# Recognition of a cis-CaaD-like tautomerase domain by a minibinder

The target is a tautomerase cis-CaaD-like domain-containing protein from leotiomyceta.

Target sequence: MPLWLIFHPDGTFEDDASKAAFSADITKYYTRIGLPAFYVVVNFIKMSENTVWVGGEKPKKPFIRITIDHIAVNLPNDDKIYRKAADGLDAVMKPHIDDKGYRSEFHVNETERRLWKIDGLHAPPFGSEEEKTWARDNRASPWEKSSL

Starting binder sequence: SEADAFADHVLDEDNFPPGADPFFYFAYTVMDYFDEVVDKSLSDAEYRALFQLRLDAVQRKHRERRAAQ

Predicted starting complex, target first:
Amino acid sequence: MPLWLIFHPDGTFEDDASKAAFSADITKYYTRIGLPAFYVVVNFIKMSENTVWVGGEKPKKPFIRITIDHIAVNLPNDDKIYRKAADGLDAVMKPHIDDKGYRSEFHVNETERRLWKIDGLHAPPFGSEEEKTWARDNRASPWEKSSL
Amino acid sequence: SEADAFADHVLDEDNFPPGADPFFYFAYTVMDYFDEVVDKSLSDAEYRALFQLRLDAVQRKHRERRAAQ
């Protein structure tokens, strides 16, 4: 349900250790609020040479572009909540981006719940007892409305 | 209890917006206050377990306060 598309240039995130460290920190951010770990999907998308352009120019420092989909999330129209959400995501990124001397930009999309399935199942409501089962088992399993 | 006191503090400052998803709203609100008051020596597993107890307490007391209105 959180999908992170991490577009990165050559010379960044080249080894499994750097990818694993970033992915683990992203996963921890969501599992601490009770979401199943398997909801968290991270794709590292390596950009070919000369395919990254910012302001009509090649970046002078490695530039990381992140698109995050928060599927079935509908945060209230409240500046404080948006700031807390964005700052929390920024803090997860900092050790892996800013501390490496990289530049970045990210944004979050919120998407429709009814257009979301995992292993052919609809997910249970956030924080439900059925979702706690999915979190404990770290896999999708059938529940009352899972096949609609 | 400590969970009840935590939940009362969060909810006494709560201005829950209409139409908000209670789970994510309280997850972000709880996270902010929890990080102020939590024992920094907790392991990751202890941190997650305690966070879940506090979030559950906030959500339970929120439902109780709404039902009493």

All structures here are computer models, and the effects on binding are predicted from them rather than measured.

## The surface around target R32 and I33

The first round makes two mutations in the starting binder, D35Y in helix 2 and Q52T in helix 3. D35 only grazes target R32, while Q52 brushes target R32, I33 and G34. From the prediction, it seems that this variant binds less strongly than the start, which remains the working design. The variant has no reliable placement on the target, so contacts cannot explain the loss.

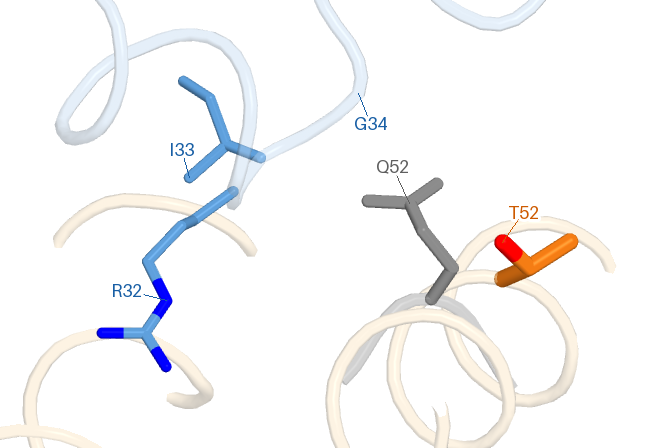
Q52T beside target R32, I33 and G34, with the old side chain in gray, the new one in orange and target residues in blue. Each close-up shows one of several predicted models, with close polar atoms joined by dashes; the description keeps to bonds found in a majority of the models.

Binder F23 lies in a loop against target I33, L35, F126 and G127, and M31 in helix 2 rests on target Y29 and R32. If we introduce F23R and M31V, we can expect looser binding. The modelled pose is uncertain. A charge on a nonpolar patch could be costly, as could the shorter reach of valine.

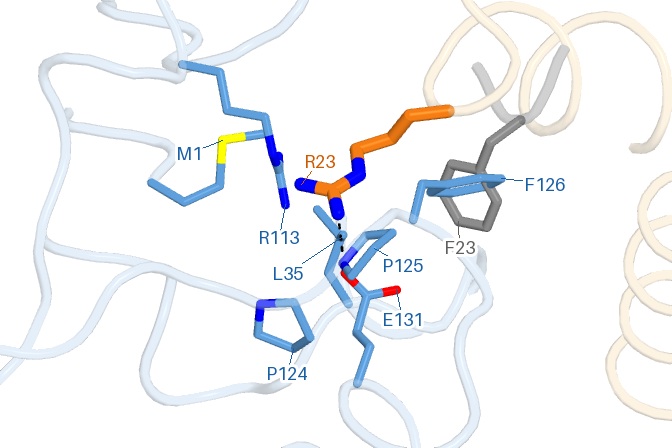
F23R among target residues including M1, L35, R113 and F126.

Next come F24T and R48Q. F24 in helix 2 nestles among target M1, I33, L35, V73 and F126, while R48 in helix 3 leans on target R32. This binder is predicted to be a weaker hit than the working design. No dependable complex emerges, but a small polar threonine probably cannot fill the hydrophobic site that holds the phenyl ring.

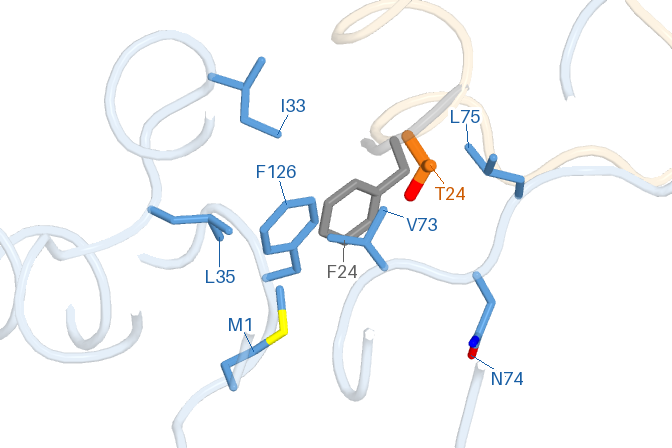
F24T with target residues including M1, I33, L35, V73 and F126.

M31Q and F51W alter the methionine on target Y29 and R32 and a helix 3 phenylalanine on target R32 and I33. What the pair does to predicted binding is reduce it. The new side chains cannot be located with confidence, and either the polarity of glutamine or the bulk of tryptophan might be responsible.

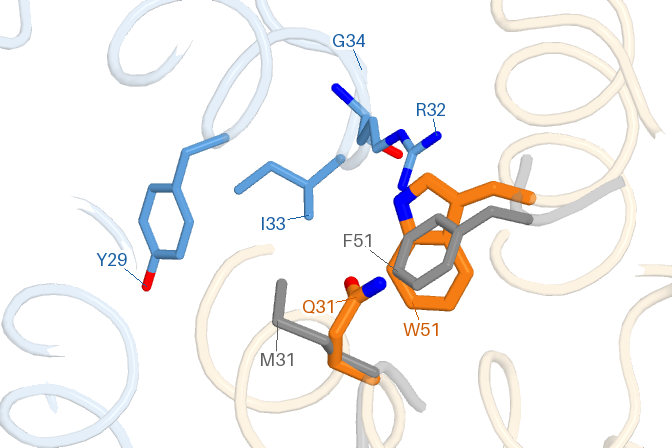
F51W and M31Q near target Y29, R32, I33 and G34.

F51R replaces that same ring, and A20Q enlarges a binder loop residue that touches target P76. In this variant, computed recognition of the target is poorer. Its position is again unresolved, though an arginine at 51 could be repelled by target R32 and would probably cover target I33 less well.

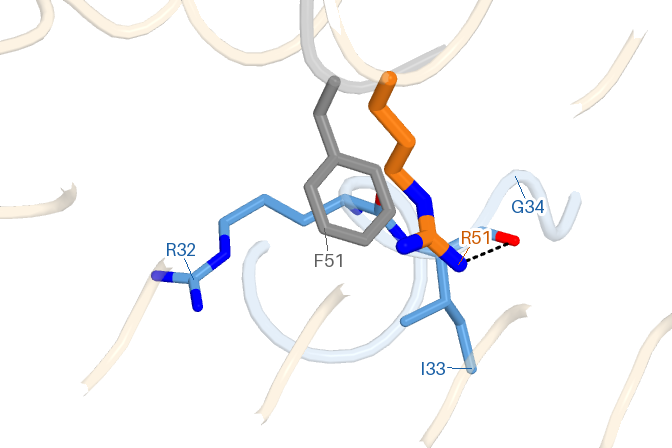
F51R beside target R32, I33 and G34.

Y47I and D56Q both fall in helix 3, where Y47 lies against target R32 and hydrogen bonds to it, and D56 just reaches target K132. The modelled variant seems to bind less strongly than the working design, which is still the starting sequence. Isoleucine cannot supply the tyrosine's hydrogen bond, but without a trustworthy pose that explanation is tentative.

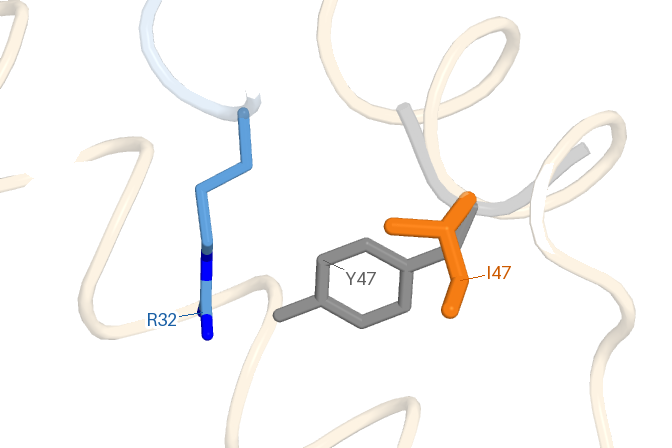
Y47I beside target R32, with the variant laid onto the earlier design's pose.

## The target's N74 to I81 stretch and the flanking contacts

The next round combines D14V and Y25S. D14, in a binder loop, has no lasting contact with the target, and Y25 in helix 2 rests on target I81. If we introduce both, the prediction is much tighter binding, and this variant becomes the working design.

The binder shifts its pose. V14 covers target P76 and I81, while S25 fits against target N74 and L75 and hydrogen bonds to the N74 backbone. Binder F16 replaces P17 and A20 on target P76, E13 forms a salt bridge with target K80, A27 meets target F126, and F23 leaves target L35. Plausibly the small serine lets helix 2 approach the target loop while valine takes over the nonpolar contact, but neither mutation can be credited alone.

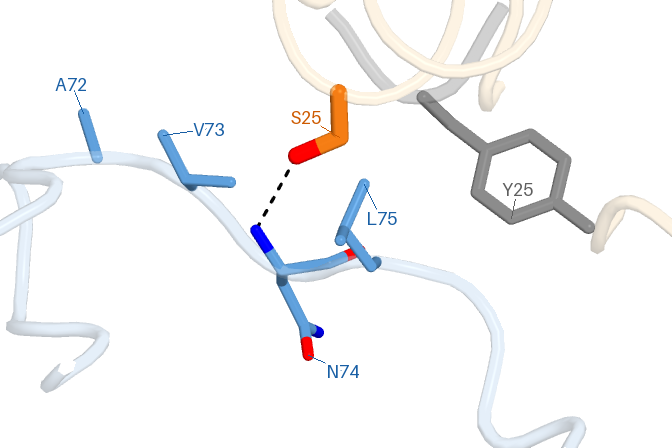
Y25S beside target A72, V73, N74 and L75, with the old binder laid onto the new pose.

In this pose binder F23 only skims target F126, and binder R48 still leans on target R32. With F23S and R48Q, the binder is predicted to be a hit comparable to the working design, and the pair is not carried forward. Serine and glutamine keep much the same contacts, and binder F24 adds one with target Y30. Neither the ring at 23 nor the positive charge at 48 appears necessary here.

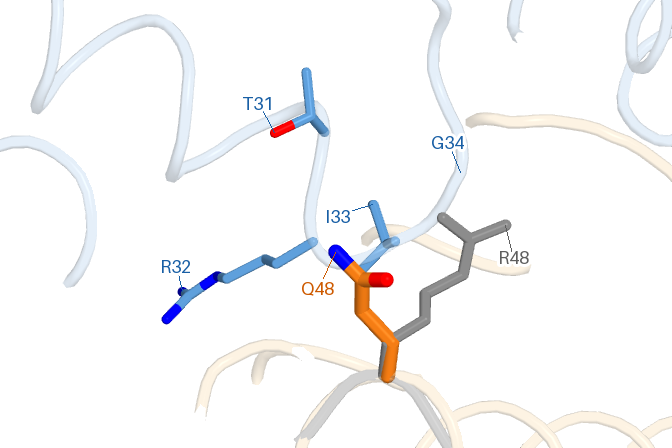
R48Q near target T31, R32, I33 and G34.

E13W and R48D replace the helix 1 glutamate paired with target K80 and the arginine on target R32. What they do to computed binding is reduce it sharply. W13 lies against K80 without a salt bridge, and D48 scarcely reaches R32 despite its opposite charge. Binder S25 and Y28 also lose packing on target N74 and L75, respectively. The missing ion pair and the shorter side chain at 48 may both contribute.

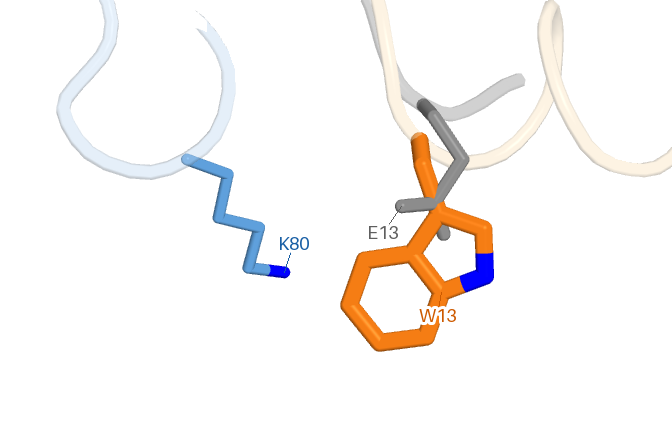
E13W beside target K80.

## Helix 2 and the surface near target Y29

Binder A27 touches target F126, and binder Y47 lies along target R32. In the variant with A27V and Y47E, predicted recognition is far poorer. Locally the changes look useful, since V27 reaches target I33 as well as F126, and E47 forms a salt bridge with R32. However, binder F24 loses target I33, and binder Y28 loses its packing and hydrogen bond with target Y29. Extra bulk at 27 may push these aromatic neighbours into less favorable positions.

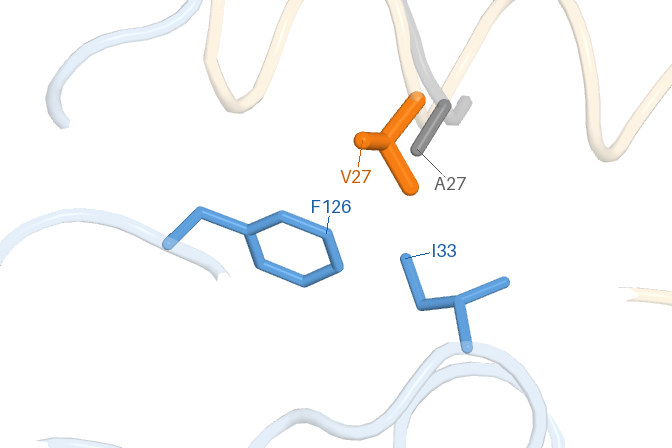
A27V with target I33 and F126.

S25Y and Y28Q come next. S25 holds the backbone of target N74, while Y28 hydrogen bonds to target Y29 and sits among target Y29, H70, L75 and A85. It seems from the models that this variant binds far less strongly than the working design. Y25 lands on target P76 and I81, Q28 makes only glancing contacts, and the pose shifts, parting binder E13 from target K80 and binder F16 from target P76. Crowding at 25 and an underfilled site at 28 are both plausible causes.

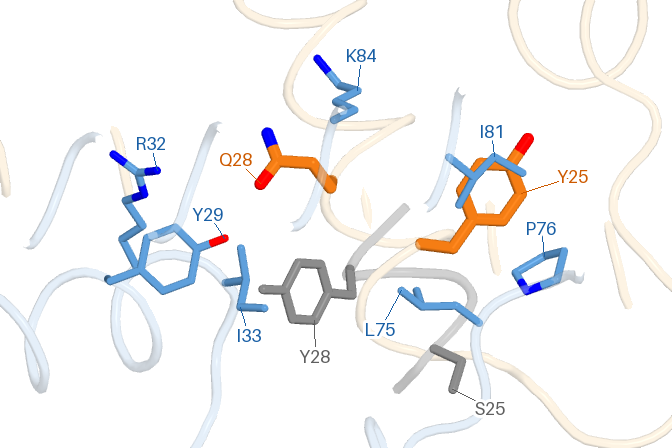
Y28Q and S25Y among target residues including Y29, L75, P76 and I81.

## The charged rim and target P76

In helix 2, M31 spans target Y29, R32 and I33, and E36 forms a salt bridge with target K84. If we introduce M31I and E36F, we see much looser binding in the prediction. I31 keeps only I33, and F36 finds no stable partner. The branched isoleucine probably lacks methionine's reach, and phenylalanine offers the lysine no opposite charge.

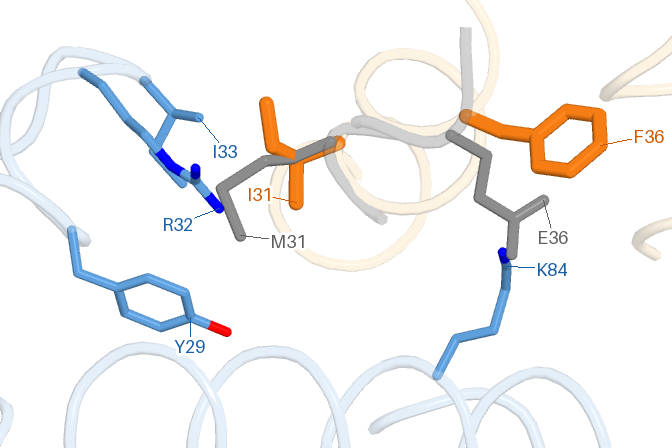
M31I and E36F with target Y29, R32, I33 and K84.

E13D and D35Q change two binder acids that pair with target K80 and R32, respectively. The resulting binder is a weaker predicted hit than the working design. D13 keeps its salt bridge and adds a backbone hydrogen bond to K80, but Q35 loses hold of the target, and binder Y28 trades target Y29 for Y30 and I33. The lost charge at 35 is a likely cause, although this round does not isolate it.

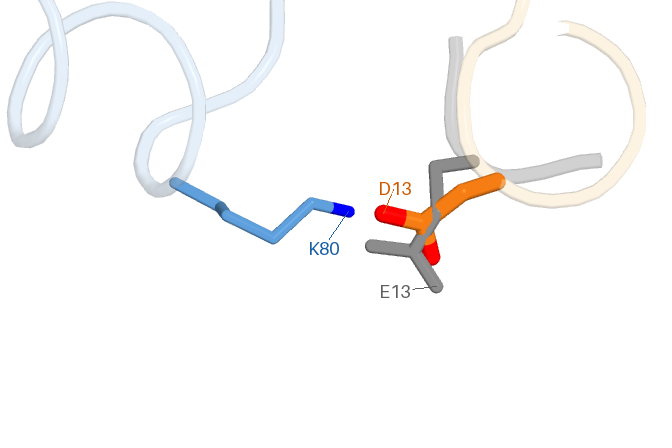
E13D beside target K80.

F16W and D35E enlarge the binder loop residue on target P76 and the acid paired with target R32. What these conservative mutations do to modelled binding is weaken it greatly. Both keep their partners, so their own contacts do not explain the result. Elsewhere, packing is lost between binder S25 and target N74, binder Y28 and target L75, and binder M31 and target R32, which suggests that the larger side chains disturb the wider fit.

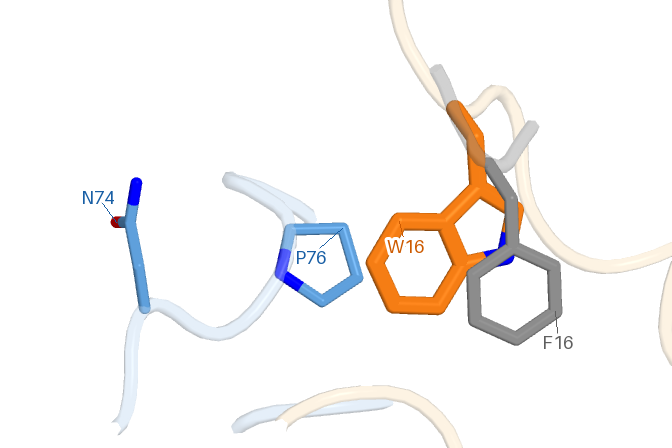
F16W near target N74 and P76.

F16V and E36D shorten the binder side chains that meet target P76 and K84. In this variant, recognition is predicted to be far poorer. Neither new residue holds a contact, and the pose shifts: binder F23 settles on target L35, F126 and G127, while V14 leaves target I81 and S25 loses its bond to target N74. Keeping nonpolar character or charge is apparently not enough when a side chain falls short of its partner.

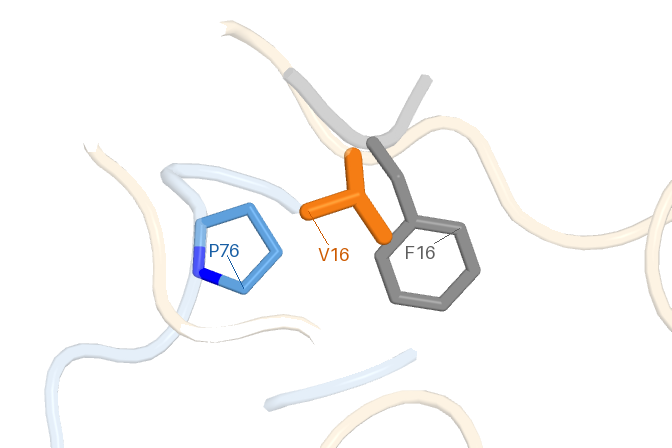
F16V beside target P76.

## Helix 2 between target F126 and A85

A27I and Y28I replace the alanine on target F126 and the tyrosine among target Y29, H70, L75 and A85. The computed variant seems to bind much less strongly than the working design. I27 rests on target I33, I28 only brushes target I33 and L75, and binder D32 loses its hydrogen bond to the backbone of target A85. This agrees with the earlier hints that 27 should be small and 28 aromatic, though neither position is ever changed alone.

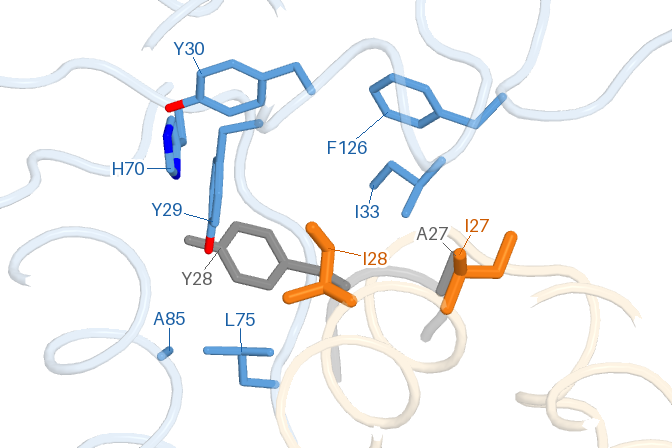
Y28I and A27I among target residues including Y29, I33, H70, L75 and F126.

Binder P22, in the loop before helix 2, lightly touches target F126, and binder D32 lies against target K84 while bonding to the backbone of target A85. If we introduce P22G and D32L, we can expect tighter binding, and both mutations join the working design.

G22 stays at the margin, whereas L32 packs against both K84 and A85. Binder T29 gains target P76, and binder M31 loses target R32. Leucine may suit the alanine and the hydrocarbon stem of the lysine well enough to outweigh the lost hydrogen bond, though a more flexible loop at 22 could also help.

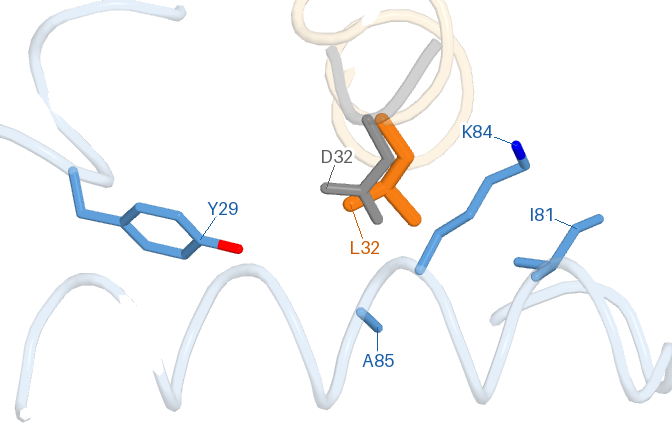
D32L with target Y29, I81, K84 and A85.

F23S returns alongside Q59R. Binder F23 grazes target F126, and Q59 in helix 3 has no persistent contact. This binder is predicted to be a hit on a par with the working design, which stays unchanged. S23 and R59 both merely skim F126, and binder M31 regains target R32. Both mutated positions probably lie too far toward the edge to matter much in this pose.

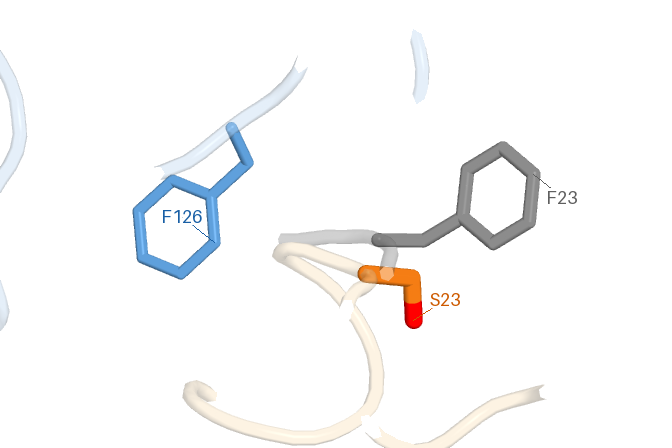
F23S beside target F126.

## The interface as a whole

The best design in the series carries D14V, P22G, Y25S and D32L, and it is predicted to bind far better than the start, with a confidently modelled interface.

Its sequence: SEADAFADHVLDEVNFPPGADGFFSFAYTVMLYFDEVVDKSLSDAEYRALFQLRLDAVQRKHRERRAAQ

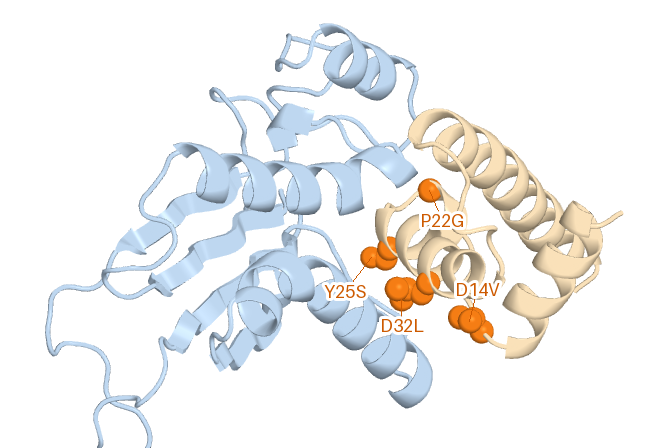
The whole final complex, with the target in pale blue, the binder in pale orange and the side chains that differ from the start as orange spheres.

Because the mutations come in pairs, the needs of single positions are inferences. The predictions favor a binder whose helix 2 carries the interface, with F24 in the hydrophobic site formed by target M1, I33, L35, V73 and F126, and Y28 against target Y29, H70 and L75. Between these rings they favor small residues: a serine at 25 that bonds to the target N74 backbone, and an alanine at 27. Nonpolar side chains complete the fit, with a flexible M31 on target Y29 and I33, L32 on target K84 and A85, V14 on target P76 and I81, and F16 on target P76.

Around this core, the predictions favor acids facing the target's basic residues. Binder E13, D35, E36 and the unvaried D44 pair with target K80, R32, K84 and K28, respectively, while binder Y47 and F51 cover target R32 and I33. In this pose the binder tolerates serine at 23, glutamine at 48 and arginine at 59. The changes to avoid are added bulk at 25 or 27, loss of the rings at 24 or 28, removal of the rim charges, and changes of size at 16, 35 or 36, even when the chemistry looks conserved.